# Side-chain replacements in a minibinder against an AsnC/Lrp ligand-binding domain

A surface that mixes nonpolar side chains, acidic groups and exposed backbone poses a chemical problem: a binder has to cover the greasy parts without stranding polar atoms that would otherwise bond to water. The surface here belonged to a Burkholderiaceae protein annotated as a transcription regulator AsnC/Lrp ligand binding domain-containing protein, and the sequence used may be a single domain of it. All structures and changes in binding came from computation, not measurement.

Target sequence: MGHGISAIVRIRTTHAQIKQCLSAFDAMPEIVEAHRITGEDCFMVRMVVAEMTQLEMAIDALARFGPVTTSVVLASYPPKTIRGSQP

Starting design, a 92-residue minibinder: SRRRERAIVRRLAEALLRRLERLLRQATDPEVRRQIRILIRLTRRIIRRMDRFDDLEAVARAVNEVFDSGRNGELSAAALAAMRRRLERVLA

Predicted starting complex, target first:
Amino acid sequence: MGHGISAIVRIRTTHAQIKQCLSAFDAMPEIVEAHRITGEDCFMVRMVVAEMTQLEMAIDALARFGPVTTSVVLASYPPKTIRGSQP
Amino acid sequence: SRRRERAIVRRLAEALLRRLERLLRQATDPEVRRQIRILIRLTRRIIRRMDRFDDLEAVARAVNEVFDSGRNGELSAAALAAMRRRLERVLA
Repeated sequence: MGHGISAIVRIRTTHAQIKQCLSAFDAMPEIVEAHRITGEDCFMVRMVVAEMTQLEMAIDALARFGPVTTSVVLASYPPKTIRGSQP
Repeated sequence: SRRRERAIVRRLAEALLRRLERLLRQATDPEVRRQIRILIRLTRRIIRRMDRFDDLEAVARAVNEVFDSGRNGELSAAALAAMRRRLERVLA
């Protein structure tokens, strides 16, 4: 995973398609996190793939639910610990 | 590193090229086909020049936006022209 390609994908879908979209995420091991968000898009997902071809296929599969916006990750920086995550 | 980032942008541009080649094989409208051929030529130029761009972020943005375009709808001549202008801008 650390040497693959990461992308952040936002999907604008309809309320009626939310469950189908979530089912698609579950079937796609390249999707490593998913968030339902406010704003113009309904979902934000992070994908990790070994090959750019895999990213293409994943994005094409998600585009059936509505417009997608893809940002390929050029670099990642260390996350911070969230205060509530400590016992 | 800058080298790894440039490699990622190159791979994205190569993916765009593959997508454009598929779209060309599927398109029947002569004007749409003409625009796709221009996009293919521009994308190849970007790939050839990848190691020479100073503003990698601008190139990445343009390639990414074009890579995203038209995925859940028909590609109109207007959409293709917008994609072309984005690539031309970074090659200027």

In the starting model, the binder's first helix lay against target Ile5, Met52, Val72 and Leu74 and formed salt bridges to target Glu56. Its third helix ran from target Ile59 and Asp60 to the strand bearing target Thr70. Each mutant was compared with the parent sequence, meaning the best design up to that point. Every replacement was made in the binder.

## 1. Positions 11 and 68

With phenylalanine in place of Arg11 and lysine in place of Asp68, the mutant ranked far worse. In the parent's first helix, Arg11 had rested on target Ile5 and hydrogen-bonded to the backbone of target Ala50. In the third helix, Asp68 had lain against target Thr69 and Thr70, bonding to the latter's backbone and side chain. Lysine cannot accept hydrogen bonds as a carboxylate does, which may have mattered, but the mutant's placement was too uncertain to assign contacts.

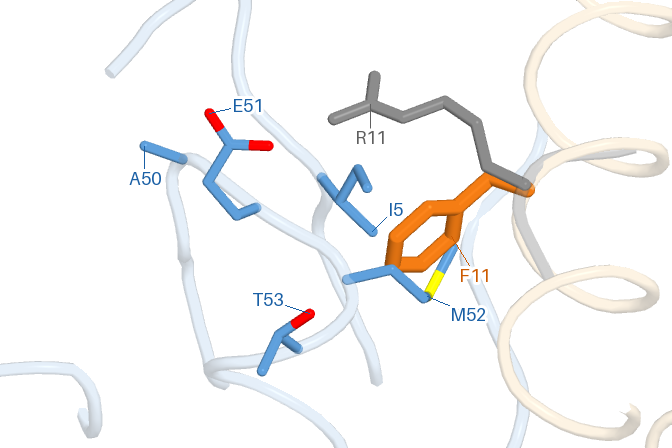
Phenylalanine in place of Arg11, laid onto the parent's pose near target Ile5, Ala50 and Met52, with the old side chain gray, the new one orange and target residues blue. These views use one predicted model apiece and draw its polar contacts as dashes; the text goes by what most predictions agree on, which may be fewer bonds.

## 2. Positions 9 and 12

Phenylalanine in place of Val9 and tyrosine in place of Leu12 gave what was expected to be a weaker binder. Both sat in the first helix. Position 9 still only grazed target Leu74, and Tyr12 met target Met52 and Val72 as leucine had. The rings found no new partners and may have been too bulky.

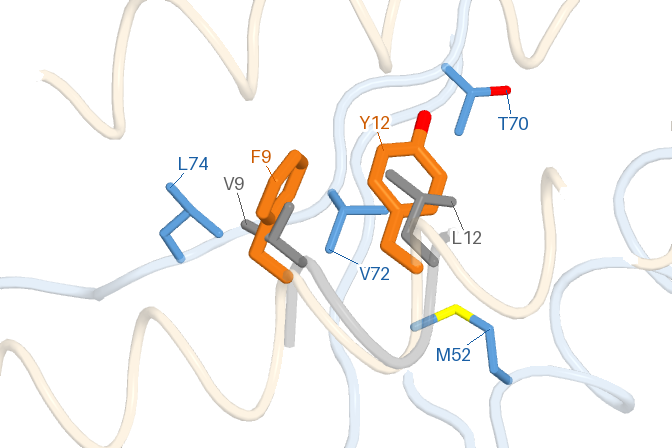
Tyrosine in place of Leu12 and phenylalanine in place of Val9, with target Met52, Val72 and Leu74.

## 3. Positions 11 and 18

The rank was essentially unchanged by lysine in place of Arg11 and glutamine in place of Arg18. Lys11 lost the backbone bond and only brushed target Ile5 and Met52. Gln18, further along the first helix, gave up a salt bridge to target Glu56 and merely skimmed target Thr53. Neither arginine appeared essential, perhaps because exposed polar contacts compete with water.

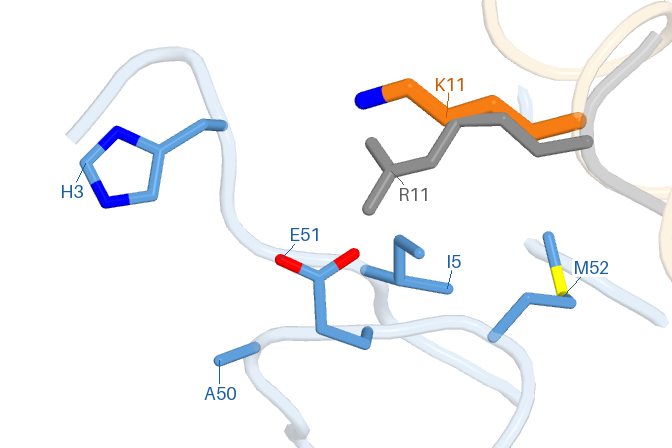
Lysine in place of Arg11, with target Ile5, Ala50 and Met52.

## 4. Positions 15 and 67

A mutant with valine in place of Ala15 and tyrosine in place of Phe67 ranked worse. Val15, in the first helix, kept alanine's contacts with target Met52 and Glu56. Tyr67, in the third, hardly reached target Glu56 and Ile59, on which phenylalanine had rested. Binder Arg11 also shifted from target Ile5 to Met52. Either the added branch or the added hydroxyl could have disturbed the fit.

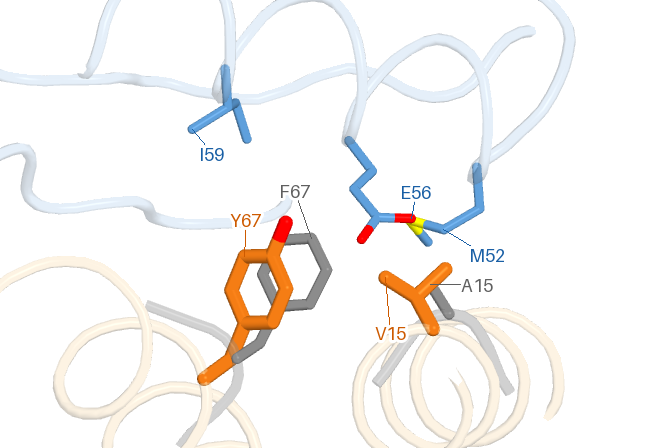
Valine in place of Ala15 and tyrosine in place of Phe67, with target Met52, Glu56 and Ile59.

## 5. Positions 1 and 11

Asparagine in place of Ser1, with alanine in place of Arg11, left the rank about level. The terminal residue had no lasting contact in either form. Ala11 touched target Met52 instead of Ile5 and could not bond to Ala50, again suggesting that the arginine was dispensable.

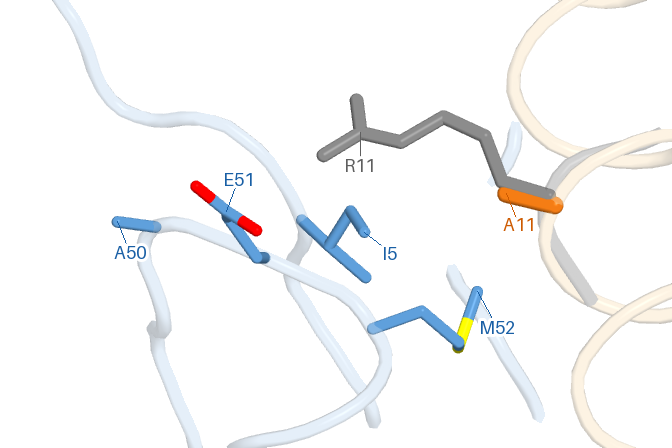
Alanine in place of Arg11, with target Ile5, Ala50 and Met52.

## 6. Positions 15 and 22

Leucine in place of Ala15 and glutamine in place of Arg22 were expected to make a weaker binder. Leu15 reached the same target residues as alanine, Met52 and Glu56. Gln22, also in the first helix, lost the salt bridge to target Glu56, while binder Arg11 gained one to target Glu51. As in mutant 4, a larger residue at position 15 accompanied a decline, so space there may be limited.

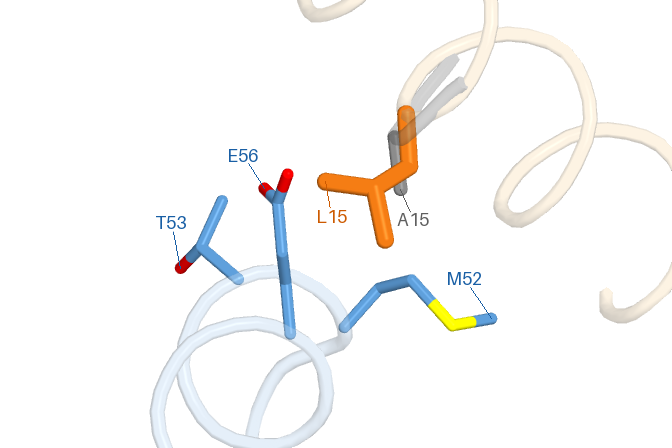
Leucine in place of Ala15, with target Met52, Thr53 and Glu56.

## 7. Position 68

With leucine in place of Asp68 as its only replacement, the mutant ranked worse. Leucine still lay on target Thr70 but could not hydrogen-bond to it, and binder Arg71 left target Ile59. New contacts elsewhere, including binder Ala60 with target Leu74 and binder Phe67 with target Met52, did not compensate. The target strand apparently needed a polar partner, beyond a side chain of similar size.

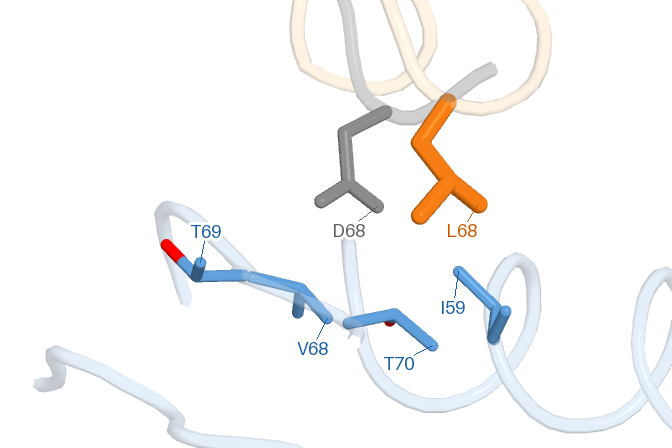
Leucine in place of Asp68, with target Val68, Thr69 and Thr70.

## 8. Position 9

Asparagine in place of Val9 yielded an expected weaker binder. Both residues only grazed target Leu74, and binder Ala60 and Phe67 even gained contacts, so the interface did not explain the decline. Asparagine is polar and poorly suited to helices, and it may have unsettled the binder itself.

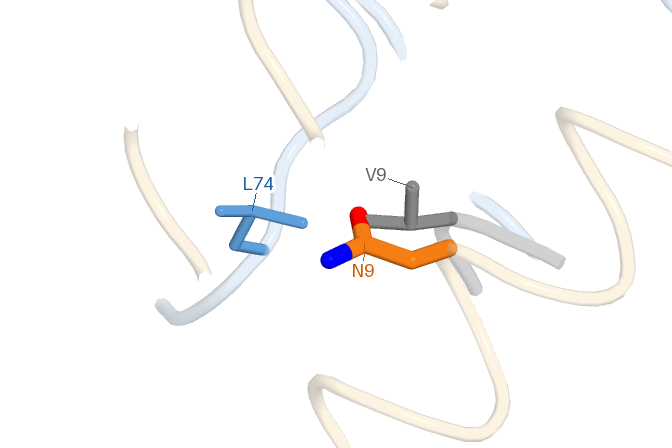
Asparagine in place of Val9, beside target Leu74.

## 9. Positions 9 and 18

The design ranked worse with glutamate in place of Val9 and tryptophan in place of Arg18. Glu9 remained at the margin of target Leu74, and binder Glu5 lost its contact with that leucine. Trp18 traded the salt bridge for packing against target Thr53 and Glu56. Either replacement could have been responsible, although aromatic, polar and charged substitutes for Val9 had now each accompanied a decline.

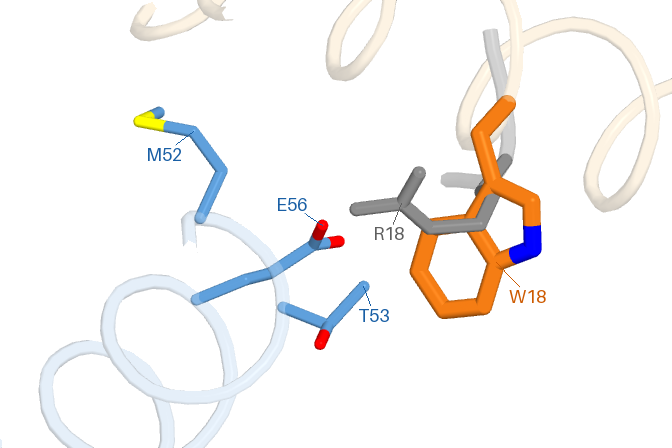
Tryptophan in place of Arg18, with target Met52, Thr53 and Glu56.

## 10. Position 22

Lysine in place of Arg22 made no appreciable difference to the rank. It kept the positive charge but made no persistent contact with target Glu56. That salt bridge therefore seemed to contribute little, which indirectly pointed to Leu15 in mutant 6, although Gln22 had also removed the charge.

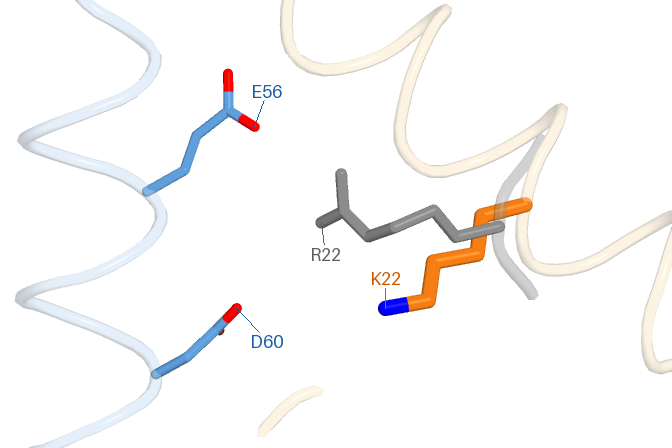
Lysine in place of Arg22, with target Glu56 and Asp60.

## 11. Positions 8 and 72

Leucine in place of Ile8 and histidine in place of Asn72 produced a mutant that ranked worse. Leu8, in the first helix, added target Ile5 to the existing Leu74 contact. His72, in the third, retained target Pro67, reached Gly66 and hydrogen-bonded to the backbone of Ala63. Binder Arg71, however, came away from target Ile59, a loss that may have outweighed these additions.

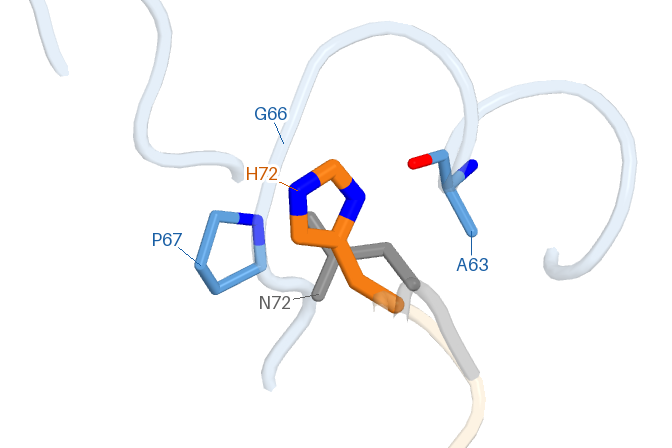
Histidine in place of Asn72, with target Ala63, Gly66 and Pro67.

## 12. Positions 11 and 67

With glutamine in place of Arg11 and methionine in place of Phe67, the mutant was expected to be a stronger binder. Gln11 settled on target Met52, giving up Ile5 and Ala50. Met67 only brushed target Glu56 and no longer rested on Ile59, and binder Arg22 lost its salt bridge. These contacts offered no clear explanation, though a flexible methionine might have let the helices seat more comfortably. Neither replacement was tested alone, and both entered the parent sequence.

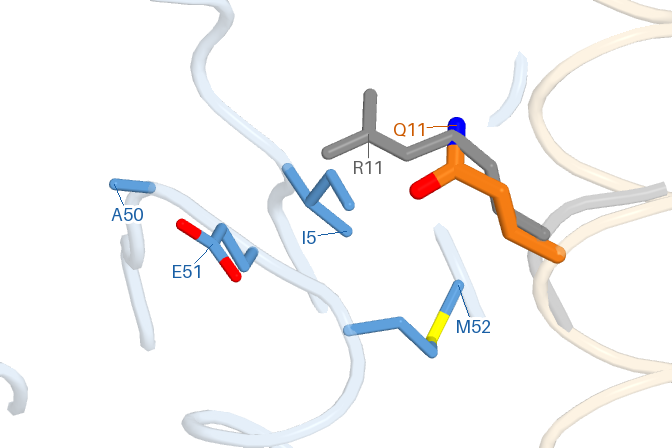
Glutamine in place of Arg11, with target Ile5, Ala50 and Met52.

## 13. Positions 4 and 68

Glutamate in place of Arg4, together with leucine in place of Asp68, ranked worse than the new parent. Glu4, early in the first helix, lost arginine's hydrogen bond to the backbone of target Gly4, and Leu68 again lay on target Thr70 without bonding. Binder Arg22 regained its salt bridge, but binder Arg19 lost one to target Asp60 and binder Arg71 left target Ala63. Because Leu68 had been unfavorable alone, the effect of Glu4 remained unresolved.

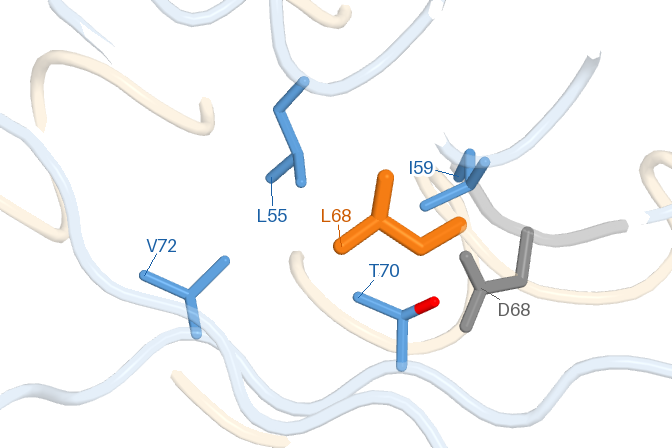
Leucine in place of Asp68, with the old binder laid onto the new pose, near target Ile59, Thr70 and Val72.

## 14. Positions 31 and 70

A mutant carrying arginine in place of Glu31 and leucine in place of Gly70 ranked better. Neither position, in the second and third helices respectively, had lasting contact with the target before or after, but binder Arg71 gained a contact with target Val68. Leucine favors a helix more than glycine does and may have steadied that neighboring arginine, although a contribution from Arg31 could not be excluded. Both replacements joined the parent sequence.

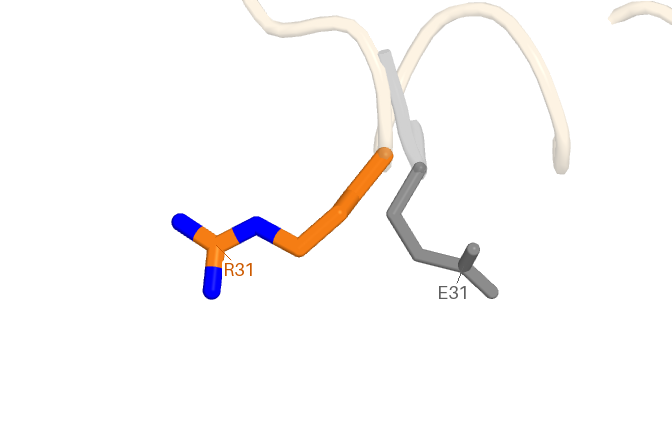
Arginine in place of Glu31, with no target residue near enough to be drawn.

## 15. Positions 18 and 72

Alanine in place of Arg18 and glutamine in place of Asn72 gave an expected weaker binder. In this parent, Arg18 had only skimmed target Met52 and Thr53, so alanine removed little. The longer Gln72 kept target Pro67 but lost asparagine's hydrogen bond to the backbone of target Val68. Binder Arg71 also left target Ala63 and Val68, while binder Met67 moved onto target Glu56. Position 72 seemed the likelier cause.

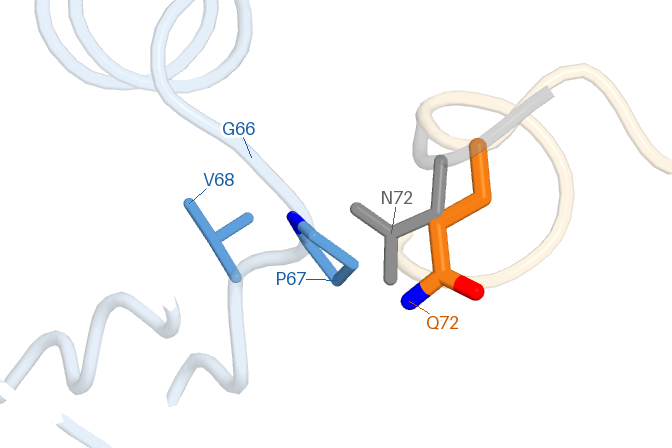
Glutamine in place of Asn72, with target Gly66, Pro67 and Val68.

## 16. Positions 5 and 68

With aspartate in place of Glu5 and serine in place of Asp68, the design ranked far worse. The shorter Asp5, in the first helix, hardly reached target Leu74. Ser68 only grazed target Val68 and Thr70 and made none of aspartate's hydrogen bonds. A restored salt bridge from binder Arg18 to target Glu56 did not offset this. Polarity without reach seemed insufficient at position 68, though Asp5 may have added to the cost.

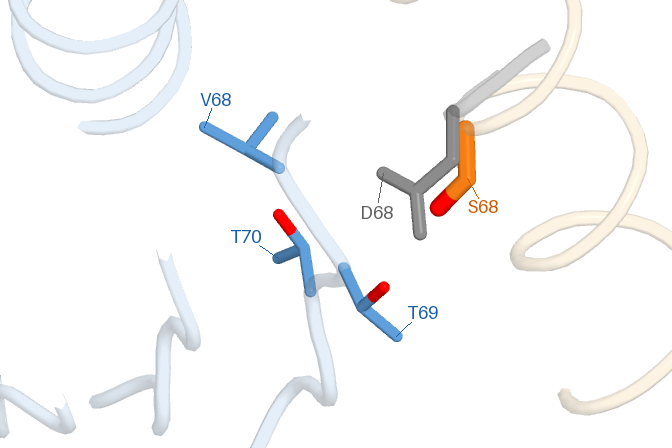
Serine in place of Asp68, with target Val68, Thr69 and Thr70.

## 17. Position 64

Valine in place of Asn64, made alone, was expected to give a stronger binder. In the starting design, this third-helix asparagine had bonded to the target backbone at Thr70 and Val72, but in the current parent it only brushed that stretch. Valine sat against target Thr70, and binder Asp68 gained a contact with target Val68. Exchanging an underused amide for a compact nonpolar group probably improved the fit, and the replacement was kept.

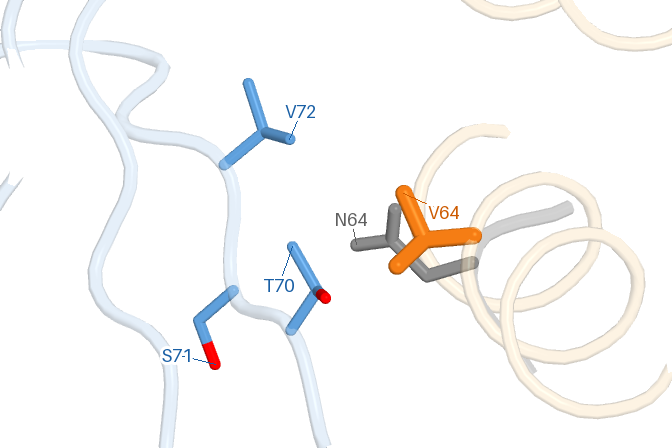
Valine in place of Asn64, with target Thr70, Ser71 and Val72.

## The resulting design and the target's preferences

Mutant 17 was the best design overall. It carried Gln11, Arg31, Val64, Met67 and Leu70, ranked far better than the starting design and had a confidently predicted interface.

Final sequence: SRRRERAIVRQLAEALLRRLERLLRQATDPRVRRQIRILIRLTRRIIRRMDRFDDLEAVARAVVEVMDSLRNGELSAAALAAMRRRLERVLA

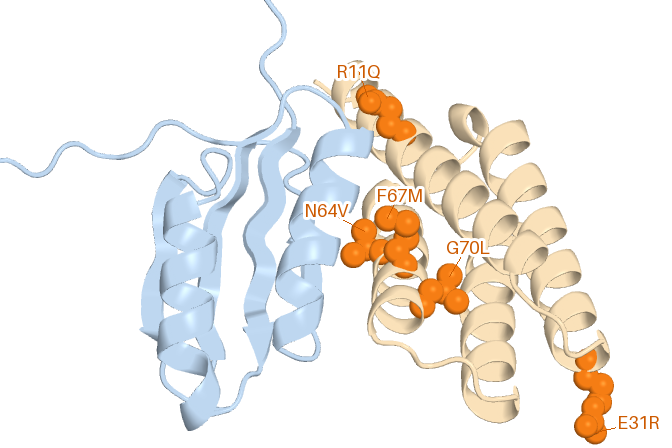
The final complex, with the target pale blue, the binder pale orange and side chains that differ from the start as orange spheres.

The predictions favored a short carboxylate at binder position 68, hydrogen-bonded to target Thr70, with a compact nonpolar side chain beside it at position 64. Every mutant lacking Asp68 ranked worse. Binder Asn72 had the reach to bond to the backbone of target Val68. Binder Arg71, never itself replaced, lay across target Ile59, Ala63 and Val68 and paired with Asp60.

On the first helix, the models favored keeping Glu5 and Ile8 against target Leu74, Leu12 against target Met52 and Val72, and Arg4 at the backbone of target Gly4. Gln11 and Met67 were favored as a pair, as were Arg31 and Leu70 away from the contact surface. The salt bridges to target Glu56 appeared optional.

The predictions argued against lengthening Asn72, enlarging Leu12 or Ala15, and exchanging Val9 for a bulky or polar residue, although most of that evidence came from paired replacements. Above all, they disfavored trading the hydrogen bonds of binder Asp68 for nonpolar contact alone.